The target is CopR, a bacterial transcriptional activator. The site bound by this antibody Fv in the models is an arginine-rich surface formed by short strands, nearby loops, the edge of a helix and the C-terminal tail.

Target sequence: MLQPREFRLLEYLMRNAGQVVTRTMLLEKVWDYHFDPQTNVIDVHISRLRSKIDKGFERPLLHTIRGAGYMIRDGLR

Starting Fv: VH: EVQLVESGGGLVQPGRSLRLSCTASGFTFSNHLMSWVRQAPGKGLEWVAEIQNKARNYHTEYAESVKGRFTISRDDSKSIVYLQMNSLRTEDTALYYCTRDGNYYDGYEYSYDGGTDVWGKGTTVTVSS VL: DIQMTQSPSSVSASVGDRVTITCRASQSIVIDLNWYQQKPGKAPKLLIYAASILESGVPSRFSGSGSGTDFTLTISSLQPEDFASYFCQQTYGTGVTFGGGTKVEME

A model of the two together, with the target as the first chain:
């Protein structure tokens, strides 16, 4: 099941479904960081979240938008 | 360097067949959706067909104008995309581009940033009596 | 099919002008809109993907905006190398559709 940070991450992405959520927005809103930690903490949590919500489903919900951030949406392609 | 090289174009009569090939190099071909896009002389761009990678079960889609007549396929071991074109019509006359889509799926990470970021130079198909 | 209506079909402009090209989708495509530049005798070149993100190596004078149905490509200060044709492309649907193109030519 989801760990507390993973749940907060999913909740924020869901509240912004259909919109790109930037790395900066995630740091500020989910981690309450107002600085760049220069680590891959977001990437690790995104990967964990993907394995829990997209594994075993026909179409992924959690999308990476290269150069911009992440988005939850239903995709057709 | 990333490269797509098309071949197999030519002059054919209506009703005949041609098979186009596209050889890819310089990237992990098996992770990418591949497509064919055509451009009639002096006209705009028309997407023709696409084929997903193995992780997406090689799913194919076709433009309505070619459905039932054209078949896209790929050979990941050779990094080749094919377009089998049957029952050719004069309106199929065009420069055919092989293309790489920016979307990919390596079985773990799904990128949805779209865009056709690599184009070949194209191969010309002329369908004429 | 998702129809893409691109306008204008052509524009005459001078170096230094601001040029704006629009695409309208027949239904929402969220942000699945790409822009391409094509010069005569050459393959198209990706400029912008996901409506607003510049492809690597594309000059910052190019920008894209919009979501849903209405999208805009802007060239803030036209350069001599920008005289070309421009196409939008939707990739939301099960099929892919290009706009009809816009030819940007010297006044």
């Amino acid at each position: 099941m989801l760990q507390p940070r993973e749940f907060r991450l999913l909740e924020y992405l869901m509240r912004n479904a259909g919109q790109v959520v930037t790395r900066t927005m995630l740091l500020e809103k989910v981690w309450d960081y107002h600085f760049d930690p220069q680590t891959n903490v977001i990437d690790v949590h995104i990967s964990r979240l993907r394995s829990k919500i997209d594994k075993g489903f026909e179409r992924p919900l959690l999308h990476t938008i290269r150069g911009a951030g992440y988005m939850i949406r239903d995709g057709l392609r | 360097e990333v490269q797509l090289v098309e071949s197999g174009g030519g002059l054919v009569q209506p009703g005949r067949s041609l098979r186009l090939s596209c050889t890819a190099s310089g990237f992990t071909f098996s992770n990418h959706l591949m497509s064919w896009v055509r451009q009639a002389p002096g006209k705009g761009l028309e997407w023709v067909a696409e084929i997903q990678n193995k992780a997406r079960n090689y799913h194919t889609e076709y433009a309505e104008s070619v459905k039932g007549r054209f078949t896209i396929s790929r050979d990941d071991s050779k990094s080749i995309v094919y377009l089998q074109m049957n029952s050719l019509r004069t309106e199929d006359t065009a420069l055919y581009y092989c293309t790489r889509d920016g979307n990919y799926y390596d079985g773990y990470e799904y990128s949805y940033d779209g865009g056709t970021d690599v184009w070949g130079k194209g191969t010309t198909v002329t369908v004429s009596s | 099919d998702i129809q893409m209506t691109q306008s204008p079909s052509s524009v005459s402009a001078s170096v230094g002008d601001r040029v704006t090209i629009t695409c309208r989708a027949s239904q929402s495509i969220v942000i699945d809109l790409n822009w391409y530049q094509q010069k005569p005798g050459k393959a198209p070149k990706l400029l912008i993907y996901a409506a607003s993100i510049l492809e690597s190596g594309v000059p910052s004078r190019f920008s894209g905006s919009g979501s849903g149905t209405d999208f805009t490509l802007t060239i803030s200060s036209l350069q001599p190398e920008d005289f070309a044709s421009y196409f939008c492309q939707q990739t939301y649907g099960t099929g892919v559709t290009f706009g009809g193109g816009t030819k940007v030519e010297m006044e």

All structures and binding effects described here are computed, and none is measured. Numbering is sequential along each chain. Binder residues are marked VH or VL, and unmarked residues belong to CopR. The starting Fv is the first running best.

The first variant is VH D101E + VL I29V + VL T91L. VH Asp101 in CDR-H3 forms a salt bridge with Arg77, VL Thr91 in CDR-L3 rests against the same arginine, and VL Ile29 makes no steady contact. Predicted binding is reduced. No reliable pose emerges, but longer side chains may crowd Arg77.

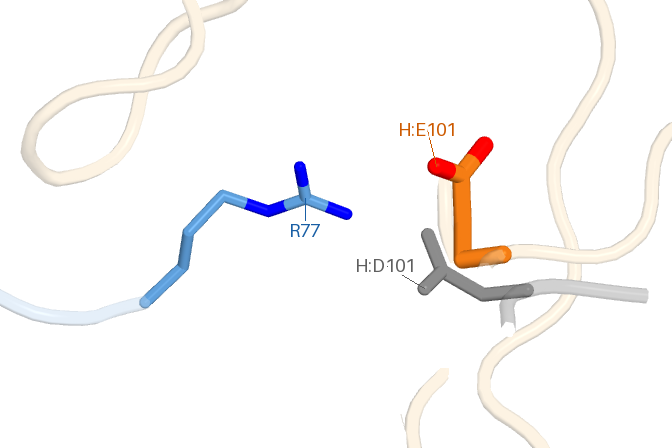
VH D101E beside Arg77, with the old side chain gray, the new one orange and target residues blue. Each close-up shows one of several predicted models, with close polar atoms joined by dashes; the description keeps to bonds found in a majority of the models.

VH Y104S + VH E109S shortens two CDR-H3 side chains. VH Tyr104 has no steady partner, and VH Glu109 grazes Arg50. This variant underperforms in silico and cannot be placed with confidence. Losing an acid near a basic surface is a possible cause.

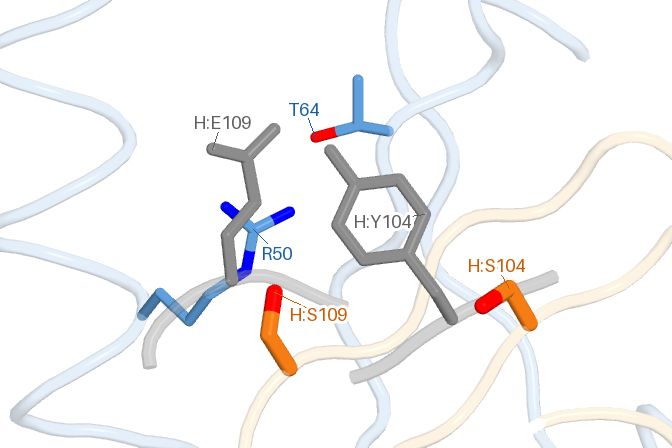
VH E109S + VH Y104S, with Arg50 and Thr64.

In VH N53D + VL V96T, VH Asn53 of CDR-H2 starts without a stable contact, while VL Val96 of CDR-L3 just reaches Arg77. The variant is predicted to bind more weakly. Its pose is uncertain, and such sparse contacts do not explain the loss.

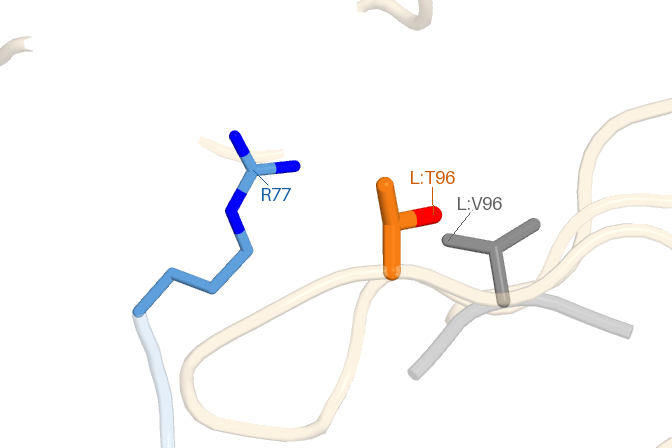
VL V96T beside Arg77.

VL D32Q + VL Y49N replaces VL Asp32 in CDR-L1, salt-bridged to Arg73, and framework residue VL Tyr49, hydrogen-bonded to the Arg66 backbone. The result is expected to be a weaker binder. The new contacts are unresolved, but glutamine lacks the charge for a salt bridge and asparagine has less reach than tyrosine. Either could matter.

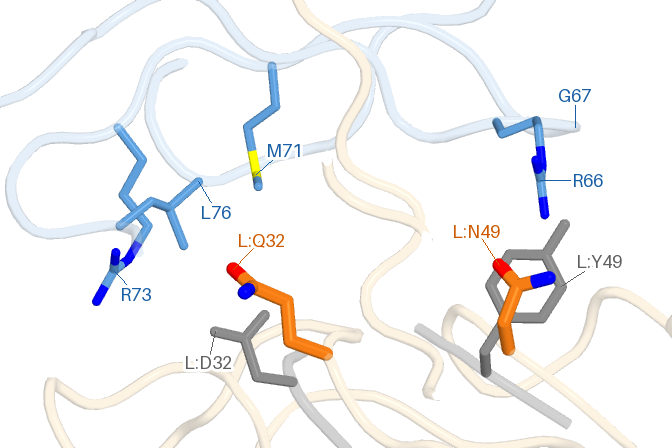
VL D32Q + VL Y49N, with Arg66, Arg73 and nearby target residues.

VH S111T + VL T91D changes VH Ser111, which brushes Thr64 from CDR-H3, and VL Thr91, which lies against Arg77. Predicted binding is reduced, with no dependable pose. Arg77 already pairs with VH Glu50 and VH Asp101, so another acid may repel these more than it helps.

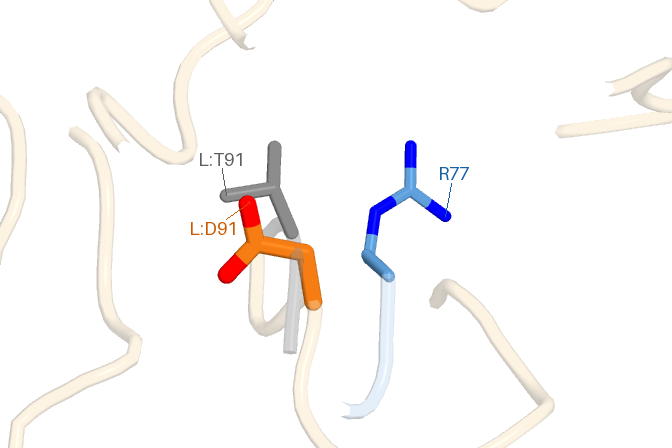
VL T91D beside Arg77.

VL V30D + VL T91D pairs the same mutation beside Arg77 with one in CDR-L1, where VL Val30 lightly touches Gly18 and Arg73. It underperforms in silico, and its placement is unclear. Every replacement of VL Thr91 accompanies a loss, suggesting that a small, neutral residue fits best, though none is tested alone.

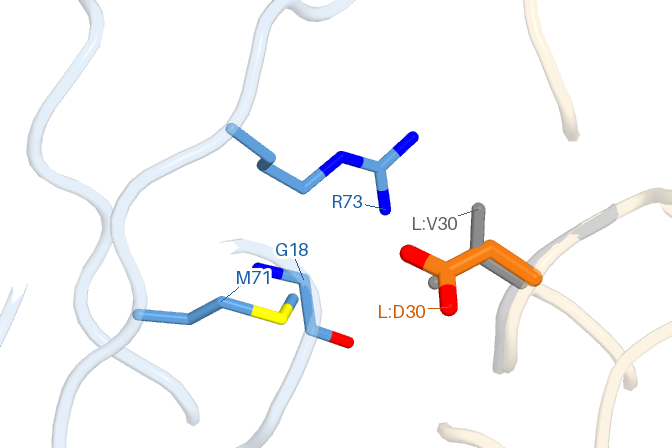
VL V30D, with the variant laid onto the earlier design's pose, near Gly18, Met71 and Arg73.

VH Y112Q + VH D113E alters CDR-H3 where it runs along a target strand. VH Tyr112 leans on His63 and shares a backbone hydrogen bond with Thr64, while VH Asp113 forms a salt bridge with Arg66. Predicted binding is essentially unchanged, and the mutations are not kept. VH Gln112 hydrogen-bonds to His63, and VH Glu113 retains the bridge and adds packing against Arg66, while VL Tyr92 loses Leu76. Gains and losses plausibly cancel.

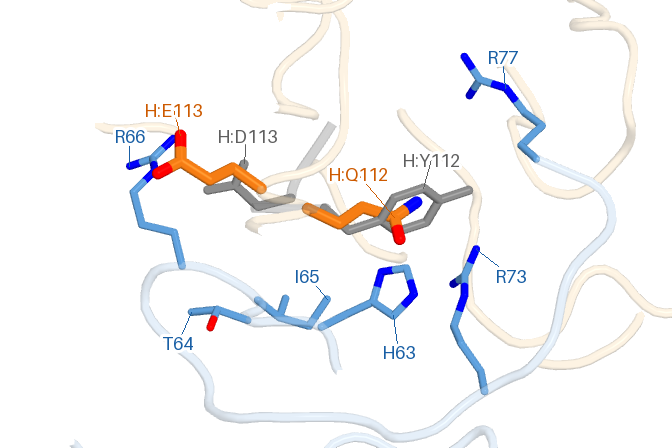
VH Y112Q + VH D113E, with His63, Thr64, Arg66 and their neighbors.

VH Y108W + VL Y92F exchanges aromatics. VH Tyr108 in CDR-H3 skims Arg50, and VL Tyr92 in CDR-L3 sits against Arg73 and Leu76. The variant performs about equally in silico, so the starting Fv remains the running best. VH Trp108 only grazes Arg50, Ser51 and Lys55, and VL Phe92 meets the tail loosely. The tyrosine hydroxyls seem to add little at this stage.

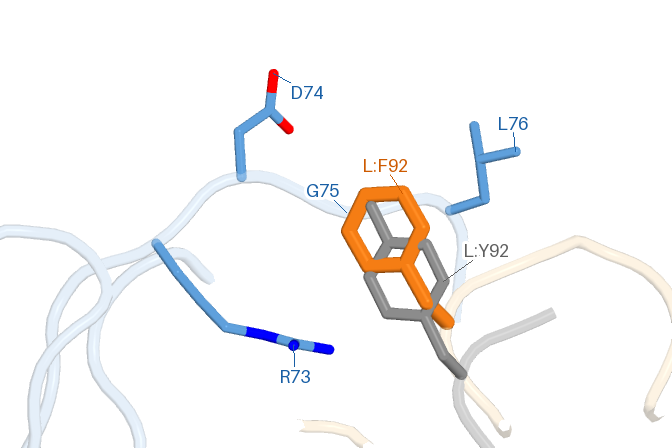
VL Y92F, with Arg73, Asp74, Gly75 and Leu76.

VH A55R + VH D106E + VL T94Y changes positions in CDR-H2, CDR-H3 and CDR-L3 that have no steady target contact. The variant is predicted to bind more tightly and becomes the running best. VH Arg55 hydrogen-bonds to the Phe57 backbone and VL Tyr94 covers Leu76, while VH Glu106 has no stable partner. Elsewhere, VH Tyr108 settles against Arg50 and Ser51, and VH Tyr112 against Pro60. Larger side chains probably extend the interface, though their contributions cannot be separated.

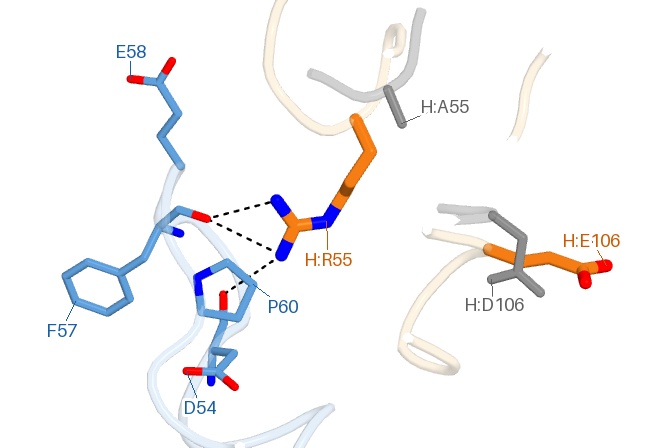
VH A55R + VH D106E, with Asp54, Phe57, Glu58 and Pro60.

VH S111M + VL V30R replaces VH Ser111, in slight contact with Thr64, and VL Val30, which now rests on Met71. It outperforms the running best in silico, and both mutations are carried forward. VH Met111 lies across Thr64 and Arg66, and VL Arg30 meets Gly18 and forms a salt bridge with Asp74. Other CDR-H3 contacts shift too: VH Tyr104 hydrogen-bonds to Arg66, and VH Glu106 and VH Glu109 form salt bridges with Arg66 and Arg50, respectively. VH Tyr108 gives up its helix packing, and VH Tyr110 its bond to Arg50. The added packing and charge pairing likely outweigh these losses.

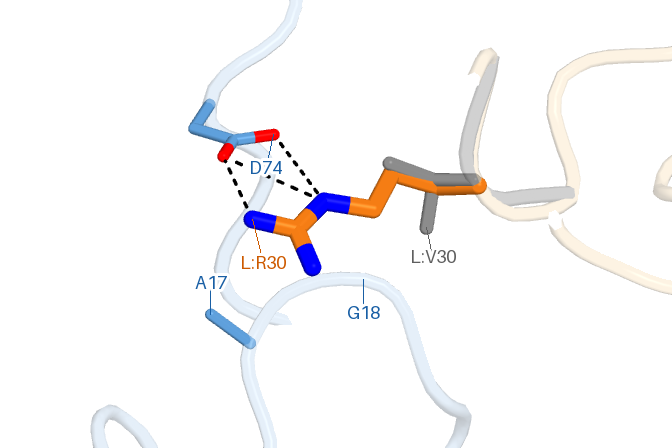
VL V30R, with the old binder laid onto the new pose, near Ala17, Gly18 and Asp74.

VL Y92L + VL Y94D + VL V96Q reworks CDR-L3. By now VL Tyr92 lies against Asp74 and Gly75, hydrogen-bonds to Asp74, and pairs its backbone with that of Leu76. VL Tyr94 contacts Leu76, and VL Val96 contacts Arg77. Predicted binding is sharply reduced, and no trustworthy pose remains. Stripping away aromatic and nonpolar surface probably leaves the tail unsupported.

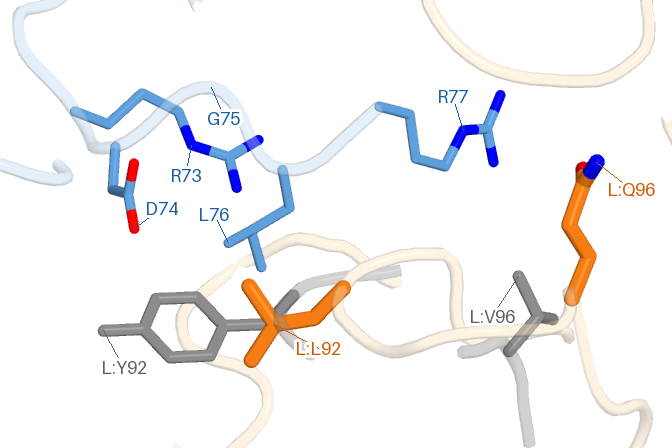
VL Y92L + VL V96Q, with the target's Arg73 through Arg77.

VH S30T + VL Y92H changes VH Ser30 in CDR-H1, which has no steady contact, and VL Tyr92, which holds Asp74 through Leu76. The variant is expected to be a weaker binder. VH Thr30 finds no partner, VL His92 merely brushes Arg73 and Leu76, and VL Arg30 loses its bridge to Asp74, although VH Arg56 gains a bond to the Gly75 backbone. The smaller, more polar ring may support the tail less well.

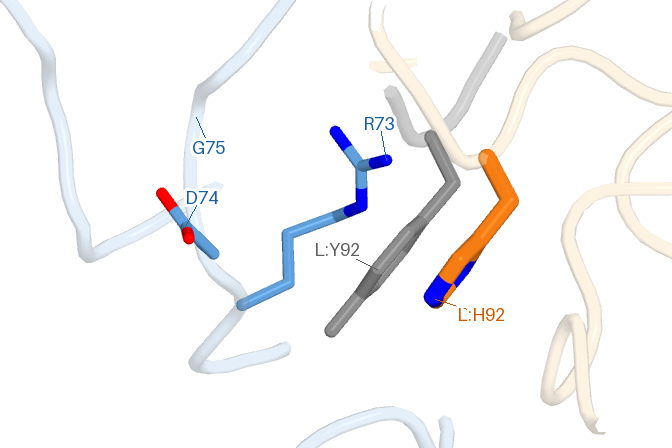
VL Y92H, with Arg73, Asp74 and Gly75.

In VH R56K + VL G93E, the original VH Arg56 of CDR-H2 hydrogen-bonds to the Glu58 backbone and stretches along Glu58, Arg59 and Pro60. VL Gly93 lightly touches Leu76 and Arg77. The variant is predicted to bind far more weakly. VH Lys56 only skims Glu58 and Pro60, and VL Glu93 stays marginal, while VL Tyr92 and VL Tyr94 gain tail contacts. Lysine may be a poor substitute for the flat, hydrogen-bonding guanidinium group, or CDR-L3 may need glycine's flexibility.

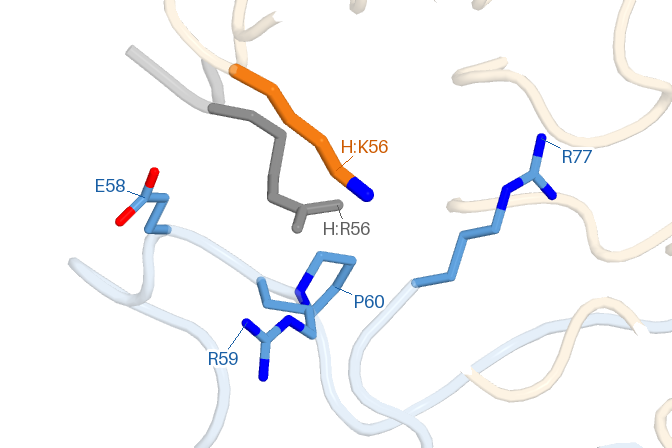
VH R56K, with Glu58, Arg59, Pro60 and Arg77.

VH N57S + VH Y104H replaces VH Asn57 in CDR-H2, which grazes Glu58, and VH Tyr104, hydrogen-bonded to Arg66. Predicted binding is improved, making this the running best. VH Ser57 still only grazes Glu58, and VH His104 keeps just a faint touch on Arg66, so the contacts do not explain the gain.

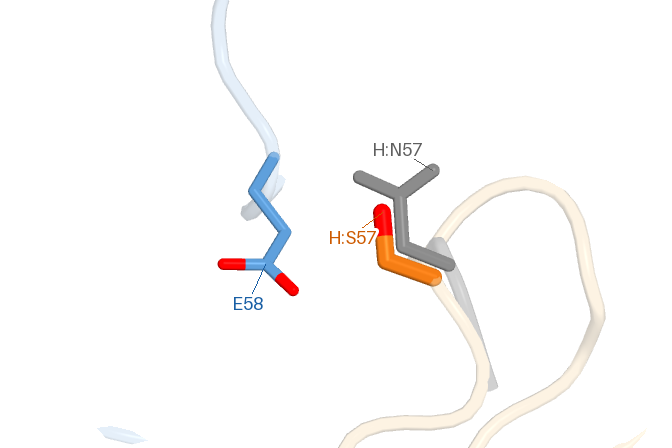
VH N57S beside Glu58.

VH M111K + VL Y92H changes the methionine lying on Thr64 and Arg66 and the tyrosine holding Asp74 through Leu76. The variant underperforms in silico by a wide margin. VH Lys111 keeps Thr64 but loses Arg66, and VL His92 scarcely reaches Leu76 and Arg77. Salt bridges break between VH Asp101 and Arg77, VH Glu106 and Arg66, and VL Arg30 and Asp74, despite new VH hydrogen bonds to the target backbone. A positive charge beside Arg66 may compound the loss of the tyrosine.

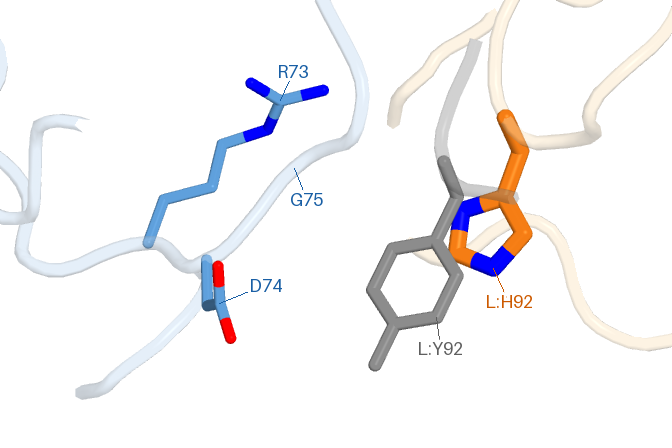
VL Y92H beside Arg73, Asp74 and Gly75.

The overall best carries VH A55R + VH N57S + VH Y104H + VH D106E + VH S111M + VL V30R + VL T94Y. It is expected to be a much stronger binder than the starting Fv, and its interface is modelled with moderate confidence.

Final Fv: VH: EVQLVESGGGLVQPGRSLRLSCTASGFTFSNHLMSWVRQAPGKGLEWVAEIQNKRRSYHTEYAESVKGRFTISRDDSKSIVYLQMNSLRTEDTALYYCTRDGNHYEGYEYMYDGGTDVWGKGTTVTVSS VL: DIQMTQSPSSVSASVGDRVTITCRASQSIRIDLNWYQQKPGKAPKLLIYAASILESGVPSRFSGSGSGTDFTLTISSLQPEDFASYFCQQTYGYGVTFGGGTKVEME

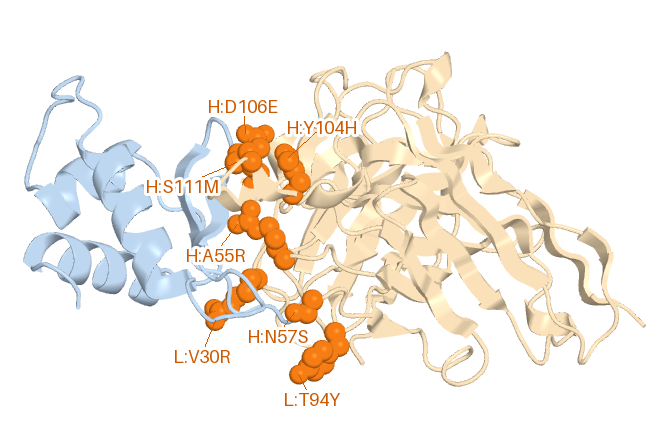
The final complex, with CopR pale blue, the Fv pale orange and side chains that differ from the start as orange spheres.

The predictions favor a binder that meets CopR's arginines with well-placed acids: VH Glu50 and VH Asp101 for Arg77, VH Glu106 for Arg66, and VL Asp32 for Arg73. Binder arginines suit the acidic spots, with VL Arg30 at Asp74 and VH Arg56 along the Glu58 loop. At the strand, VH Tyr110 and VH Tyr112 supply packing and backbone bonds to Thr64, although glutamine at VH 112 is tolerated alongside VH D113E, and a long, uncharged side chain suits VH 111. The tail is best held by aromatics at VL 92 and VL 94 and by small, neutral residues at VL 91 and VL 96, with VL Ile31 against nearby Met71.

With the caution that every mutation is tested in combination, the predictions argue against extra acids in CDR-L3, bulkier residues around Arg77, a neutral VL 32, histidine or leucine at VL 92, and lysine at VH 56 or VH 111.